# A nanobody against the tail terminator

We began with a 114-residue nanobody that had no well-defined seat on its target, the tail terminator protein. All structures and binding effects described here were computed, not measured.

Target: MPRIVPASVDEWLVPHLRRSLRAEGIDAQVDVVEPPTLDAPLARPLVVVRMDGGAQSSPLTFSCQVGISVLAGARQNDALARRVASLVYAAATDMEIVLASGSPITAVDYGACTTPVGVSDDQDVARRYMTVSYLVVGSW

Starting nanobody: QVQLVETGGGLVQPGGSLRLSCTASGFTLGLSLATWYRQAPGKQRELVAVINPAGDRINYTDSVRGRFTISRDNTKNMVYLQMNSLKPEDTAVYYCNVLLNESWGQGTQVTVSS

A model of the two together, with the target as the first chain:
């Protein structure tokens, strides 16, 4: 049996989220690493995509958990963070991502996704966190 | 219920070609990863080819790479396997399947012999 390499879902998902937000008129930083310090107030929304692991579910496929943080606005003004987080969740769970060119994602596990919620941050920024779950194809 | 129907098998001489077709009832193939497997007598079922819903992430087992081509036509709810340069080692019953489906169709027999 050939060696099956797990897909790097973030390599596809990050550009997808960036394009999806730009289509909504939002110029956001979308990245896989959160900066150790934020330059508050943020010049633009920050979306951080974290691969949370998963398991191999068949010889060809893997479950994949992805944590997504959205940072924007201020602690007392979370309107932008809520809007951006809703749009990110919609883009990350849209059934079209299964059909999209180059996508390693073959299914969205909606029952294991969590919608955005507010999370406290020590910095003066609004933060929202969500998780999305996928079934993805590996490569060989 | 997913019902998979494989067609296009037959008897062919070495070096010949066949085109297998896969259809499904009760399921839209275009929404799922589609696969071809084969099973020779007395052997375990083995993966042959895989294609994603968009049709642009394709892979093959090494023994068929360069000779077989998986494709799909989502408007017809069809998946295909074009088999060229057939060898006696390709003799098997060929099955299509989709992600997470545990049921198999009847398959289609491919026999390569002189």
């Amino acid at each position: 049996m050939p060696r099956i390499v797990p897909a790097s879902v973030d390599e596809w998902l990050v550009p997808h989220l960036r394009r999806s937000l730009r289509a909504e008129g939002i110029d956001a930083q979308v990245d896989v690493v959160e900066p150790p310090t934020l330059d508050a107030p943020l010049a633009r929304p920050l979306v951080v995509v974290r691969m949370d692991g998963g398991a191999q579910s068949s010889p060809l496929t893997f479950s994949c958990q992805v944590g997504i943080s959205v940072l924007a606005g201020a602690r007392q003004n979370d309107a932008l963070a809520r809007r951006v987080a809703s749009l990110v969740y919609a883009a990350a769970t849209d059934m079209e991502i299964v059909l999209a060119s180059g996508s390693p994602i073959t299914a969205v596990d909606y029952g294991a996704c969590t919608t955005p919620v507010g999370v406290s941050d020590d910095q003066d920024v609004a933060r929202r966190y969500m998780t999305v779950s996928y079934l993805v194809v590996g490569s060989w | 219920q997913v019902q998979l129907v494989e067609t296009g098998g037959g008897l062919v001489q070495p070096g010949g070609s066949l085109r297998l077709s896969c259809t499904a009832s009760g399921f839209t193939l275009g929404l799922s990863l589609a696969t071809w497997y084969r099973q020779a007598p007395g052997k375990q079922r083995e993966l042959v080819a895989v294609i994603n819903p968009a049709g642009d992430r394709i892979n093959y087992t090494d023994s068929v790479r360069g000779r077989f081509t998986i494709s799909r036509d989502n408007t017809k709810n069809m998946v295909y396997l074009q088999m060229n340069s057939l060898k006696p080692e390709d003799t098997a019953v060929y099955y299509c399947n989709v992600l997470l489906n545990e049921s198999w169709g009847q398959g289609t027999q491919v026999t390569v012999s002189s």

Numbering runs sequentially along each chain, rather than by an antibody convention. Mutations always belong to the binder, and each variant was compared with the parent sequence, the best design up to that point.

## CDR2 and neighbouring CDR1

The first variant, G30L/V50Y/R57I, ranked about level with the start. It added hydrophobic bulk to both loops, but the nanobody still found no definite position, and the mutations were dropped.

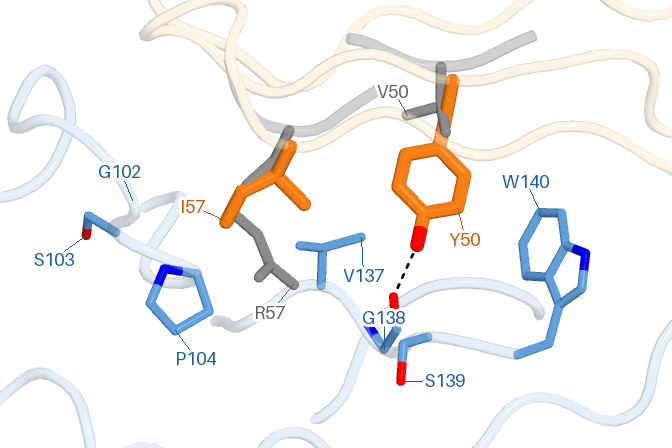
R57I and V50Y near target P104, V137 and W140, with old side chains gray, new ones orange and target residues blue. The close-ups each come from a single predicted structure, whose polar contacts are dashed; the text counts only contacts that most of the models share.

R57Y/N59G, in CDR2, was predicted to be neutral. Adding an aromatic ring and removing a nearby amide left the placement unresolved, so the start remained the parent sequence.

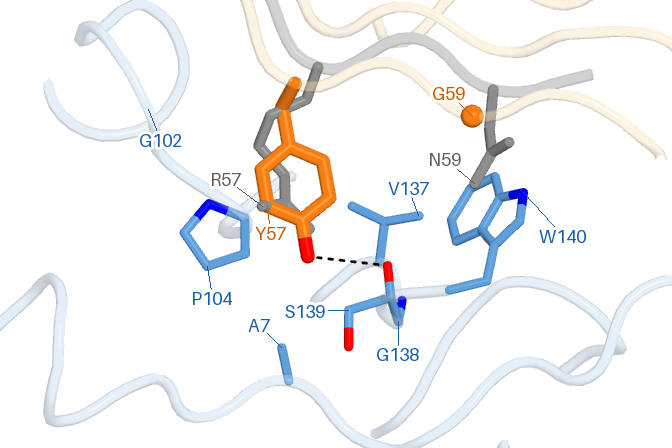
R57Y and N59G near target P104, S139 and W140.

L33V/D56I was disfavored by the calculation. It shortened a CDR1 side chain and removed a CDR2 charge, but neither design docked reliably, so contacts could not explain the loss.

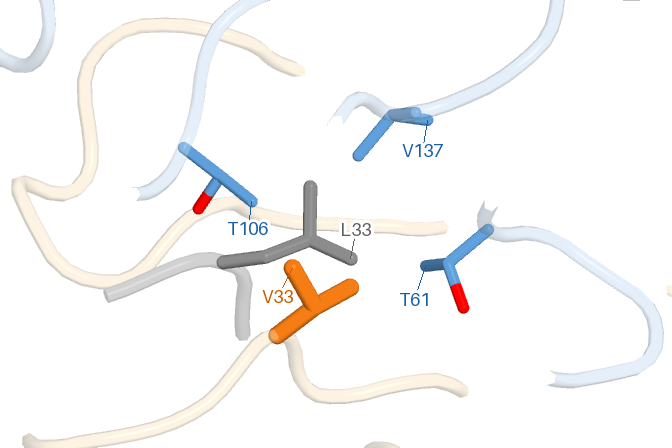
L33V near target T61, T106 and V137.

R57Y/N59R ranked better and became the parent sequence. Now we had a defined interface. Binder Y57 lay against target P104 and V137 and hydrogen-bonded to the backbone of G138, while binder R59 hydrogen-bonded to target S139 and rested on W140. Because the same tyrosine had brought no gain alongside glycine, arginine appeared to make the difference, at least with Y57 present. Its long side chain can cover an aromatic ring while its tip donates hydrogen bonds.

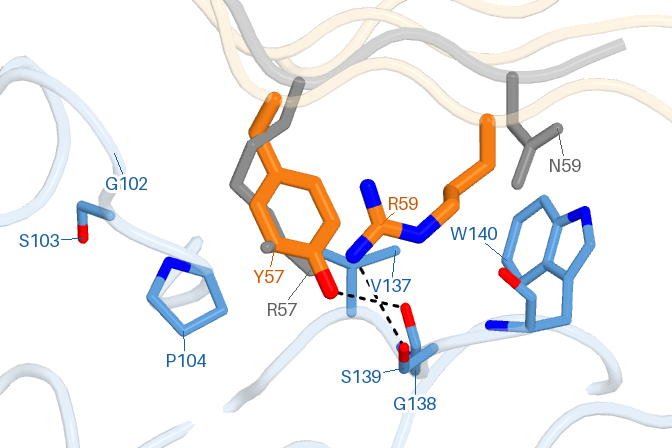
R57Y and N59R near target P104, G138, S139 and W140.

## CDR1, CDR3 and the target's strands

L31W/R59Q/L99S brought a large predicted loss. In the parent sequence, binder L31 grazed target V98 and L99 in a helix, and the binder's own L99, in CDR3, sat on target T61 and T106. The variant had no settled position. Stripping that hydrophobic cover, losing arginine's reach or crowding the helix could each have contributed.

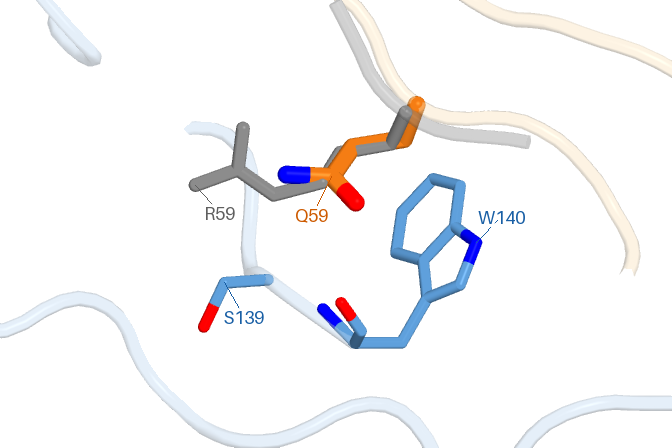
R59Q beside target S139 and W140.

S32N/L100A was a poorer predicted binder, and its placement became uncertain. Binder S32 had made no lasting contact, and L100 had only brushed target L135, so the contacts offered little explanation.

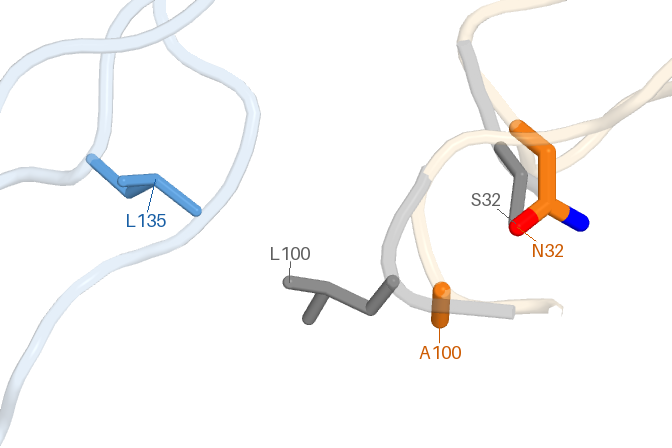
L100A and S32N, shown with target L135.

The calculation strongly disfavored L33K/R59P/L99F. Binder L33 had nestled against target T106 and V137, where lysine's charge was probably hard to accommodate. Proline could not supply arginine's hydrogen bond to target S139, and phenylalanine may have been too bulky beside target T61. No reliable arrangement remained.

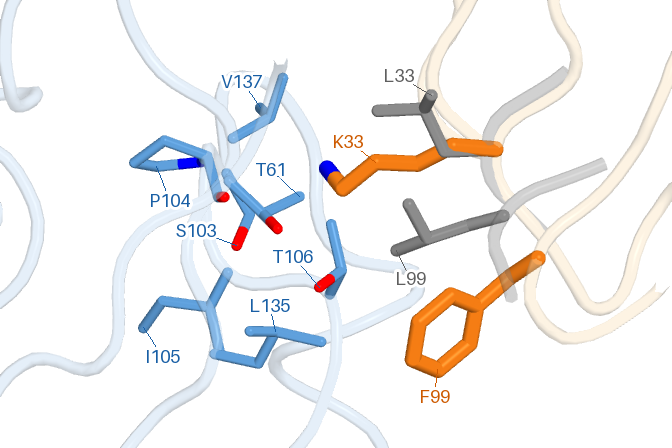
L99F and L33K, overlaid on the parent sequence's pose, near target T61, T106 and V137.

L33R/D56H ranked far worse, again without a clear docking position. Arginine put a charge where leucine had met target T106 and V137. Meanwhile, histidine replaced an aspartate that had hydrogen-bonded to target S101 and the backbone of G102, a loop that plausibly suited a compact acceptor.

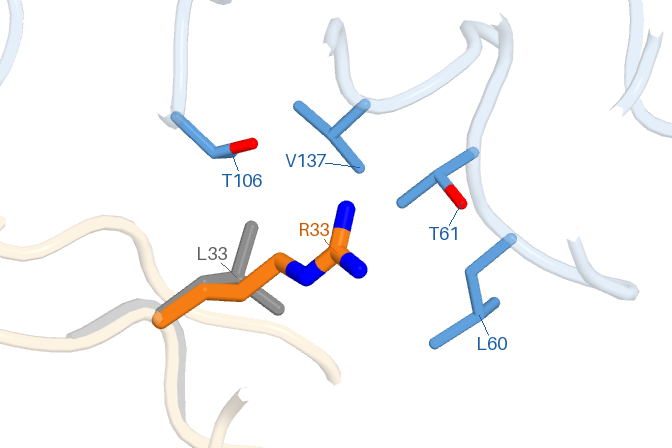
L33R, overlaid on the parent sequence's pose, near target L60, T106 and V137.

L33E/Y57S/R59K was predicted to be severely damaging, and the defined interface disappeared. Serine lacked the ring that had covered target P104, and lysine lacked arginine's flat tip for target S139 and W140. Both charge signs at binder position 33 had now accompanied large losses, suggesting a nonpolar preference, although other mutations always came along.

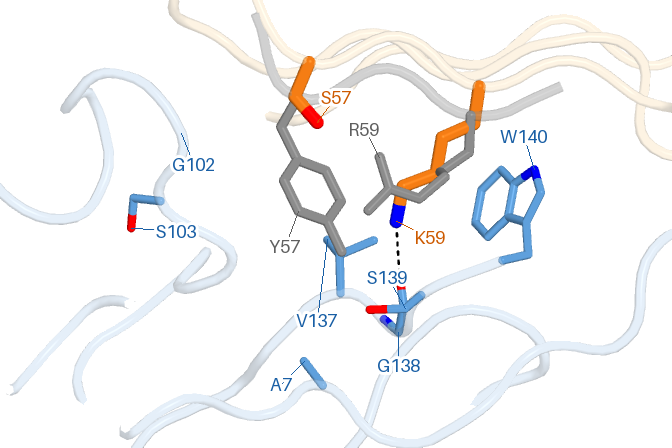
Y57S and R59K near target G138, S139 and W140.

S32N/L33F/P53V gave a large predicted gain and was carried forward. Binder N32 formed a hydrogen bond to target T106 that the shorter serine had not. F33 kept leucine's contacts with target T106 and V137 and extended to P104, although binder Y57 lost touch with V137. V53 leaned on target L99, as proline had. Broader nonpolar coverage beside a new hydrogen bond was a plausible explanation, but we could not divide the credit, and S32N had already appeared in a losing variant.

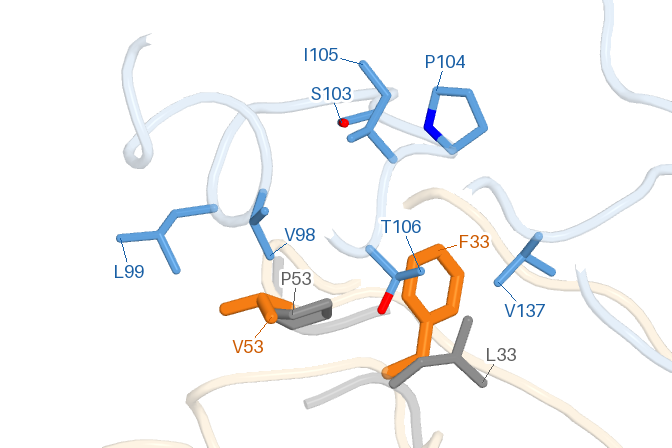
L33F and P53V near target L99, P104, T106 and V137.

## The target's helix and loops

Against this new parent sequence, N52Y/D56G was a much poorer predicted binder. Binder N52 had hydrogen-bonded to the backbone of target S103, and D56 to target S101 and G102. Neither a bulky ring nor glycine was likely to reproduce those close polar contacts, and the nanobody no longer settled into place.

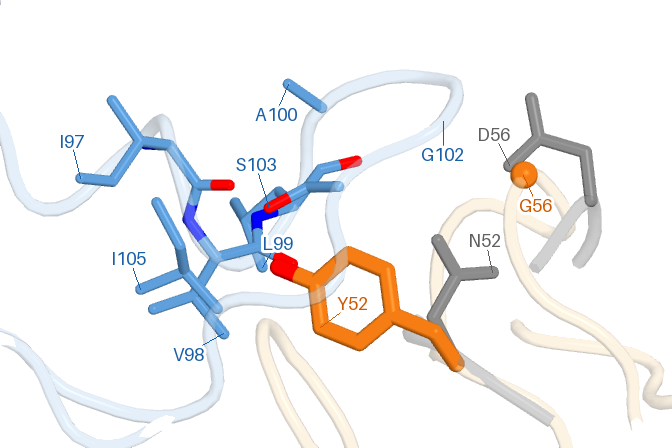
N52Y and D56G, overlaid on the parent sequence's pose, near target A100, G102 and S103.

L31S/L100I left the ranking essentially unchanged and was not kept. Binder S31 skimmed target V98 as leucine had, while I100 lost a faint contact with target L135. Elsewhere, binder N32 gained a hydrogen bond to the backbone of target T106, and binder V50 replaced L47 against target L60. Both mutated positions seemed peripheral.

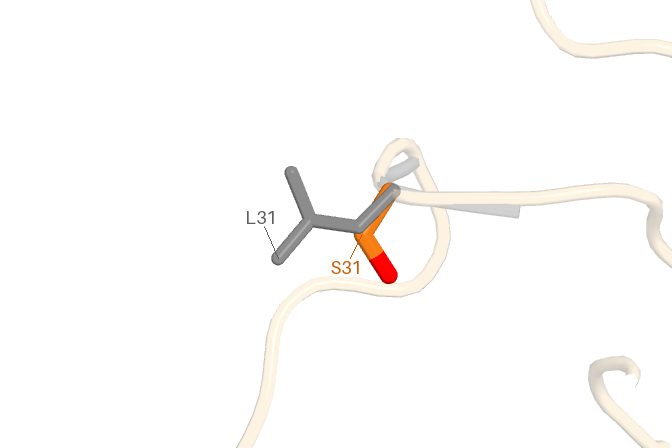
L31S, with no target residue close enough to be drawn.

N32T/F33G/R59V was heavily disfavored. It replaced the asparagine bonded to target T106, the ring covering target P104 and V137, and the arginine that by now hydrogen-bonded to both target S139 and the backbone of W140. The nanobody lost its defined position, plausibly because the smaller replacements could not span those gaps.

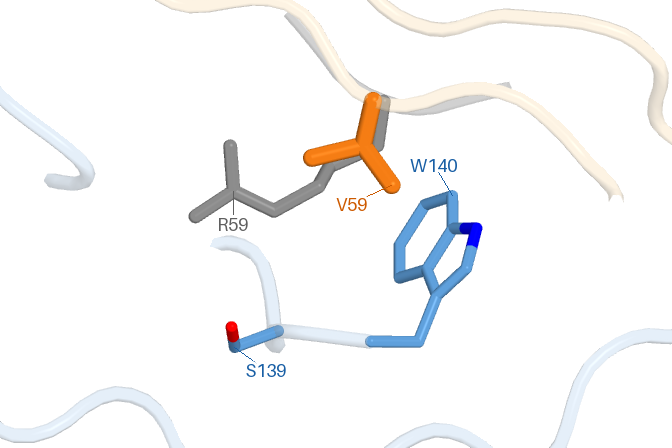
R59V, overlaid on the parent sequence's pose, beside target S139 and W140.

G30E/N32R/Y57N produced a predicted loss, though the complex stayed defined. Binder G30 had lightly touched target L99, and N32 had bonded to target T106, but neither charged replacement found a steady partner. Binder N57 traded tyrosine's contacts with target P104 and G138 for contact with G102, including a backbone hydrogen bond. The unmutated binder R59 also lost its hydrogen bonds, hinting that tyrosine helped position it. New contacts from binder L31 and F33, to target L99 and I105 respectively, apparently did not compensate.

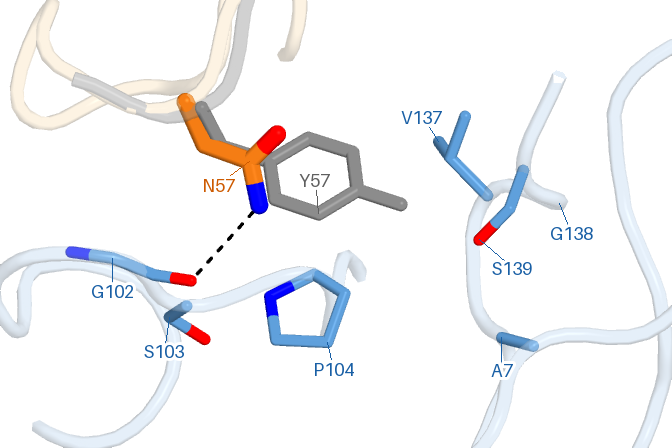
Y57N near target G102, P104 and G138.

## The surface around target L60

L29Y/L99I was predicted to be advantageous, and both mutations joined the parent sequence. Binder L99 had by this stage touched only target T106, whereas isoleucine met L60, T61, T106 and V137. Branching nearer the backbone may have fitted this surface better. Binder N32 also drew against target T106, adding a backbone hydrogen bond, and binder V50 reached target L60. Position 29 in CDR1 made no lasting contact before or after, so L99I was the likelier contributor, though it was never tested alone.

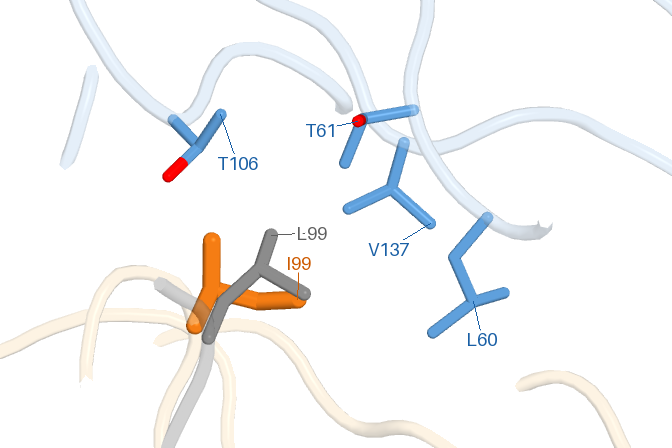
L99I among target L60, T61, T106 and V137.

V50A/L100V ranked far worse. In CDR2, binder V50 had bridged target L60 and W140, but alanine reached only W140. In CDR3, valine lost leucine's contact with target L135. Both truncations probably loosened the hydrophobic fit.

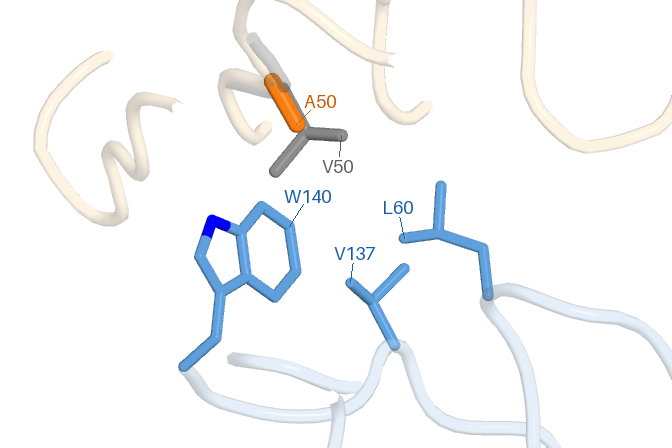
V50A near target L60, V137 and W140.

## The whole interface

The best design carried L29Y/S32N/L33F/P53V/R57Y/N59R/L99I. It ranked far better than the start and had a confidently predicted interface.

Final sequence: QVQLVETGGGLVQPGGSLRLSCTASGFTYGLNFATWYRQAPGKQRELVAVINVAGDYIRYTDSVRGRFTISRDNTKNMVYLQMNSLKPEDTAVYYCNVILNESWGQGTQVTVSS

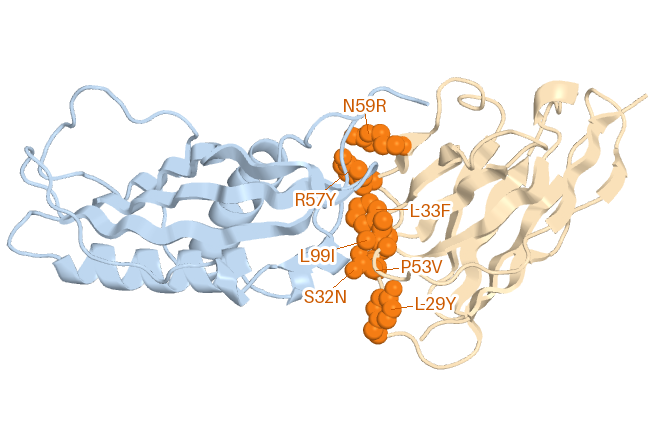
The final complex, with the target pale blue, the binder pale orange and side chains that differ from the start as orange spheres.

So what did this target want? The predictions favored a closely fitted nonpolar centre: an aromatic ring at binder position 33 over target P104, T106 and V137, with a branched isoleucine at 99 alongside. Around it, binder V50 and framework L47 covered target L60 and W140, binder V53 met target L99, and binder L100 met target L135.

They also favored hydrogen-bonding side chains of suitable reach. Short ones served at binder N32, facing target T106, and at binder N52 and D56, facing the target's S101–S103 loop. Larger ones, binder Y57 and R59, engaged the target's last residues, G138 to W140, supported by the backbone of binder Y60.

The changes to avoid, judging from variants that always combined mutations, were charge or glycine at binder position 33, replacement of the polar residues at 52, 56 and 59, loss of the ring at 57, a tiny or aromatic residue at 99, and shorter side chains at 50 and 100.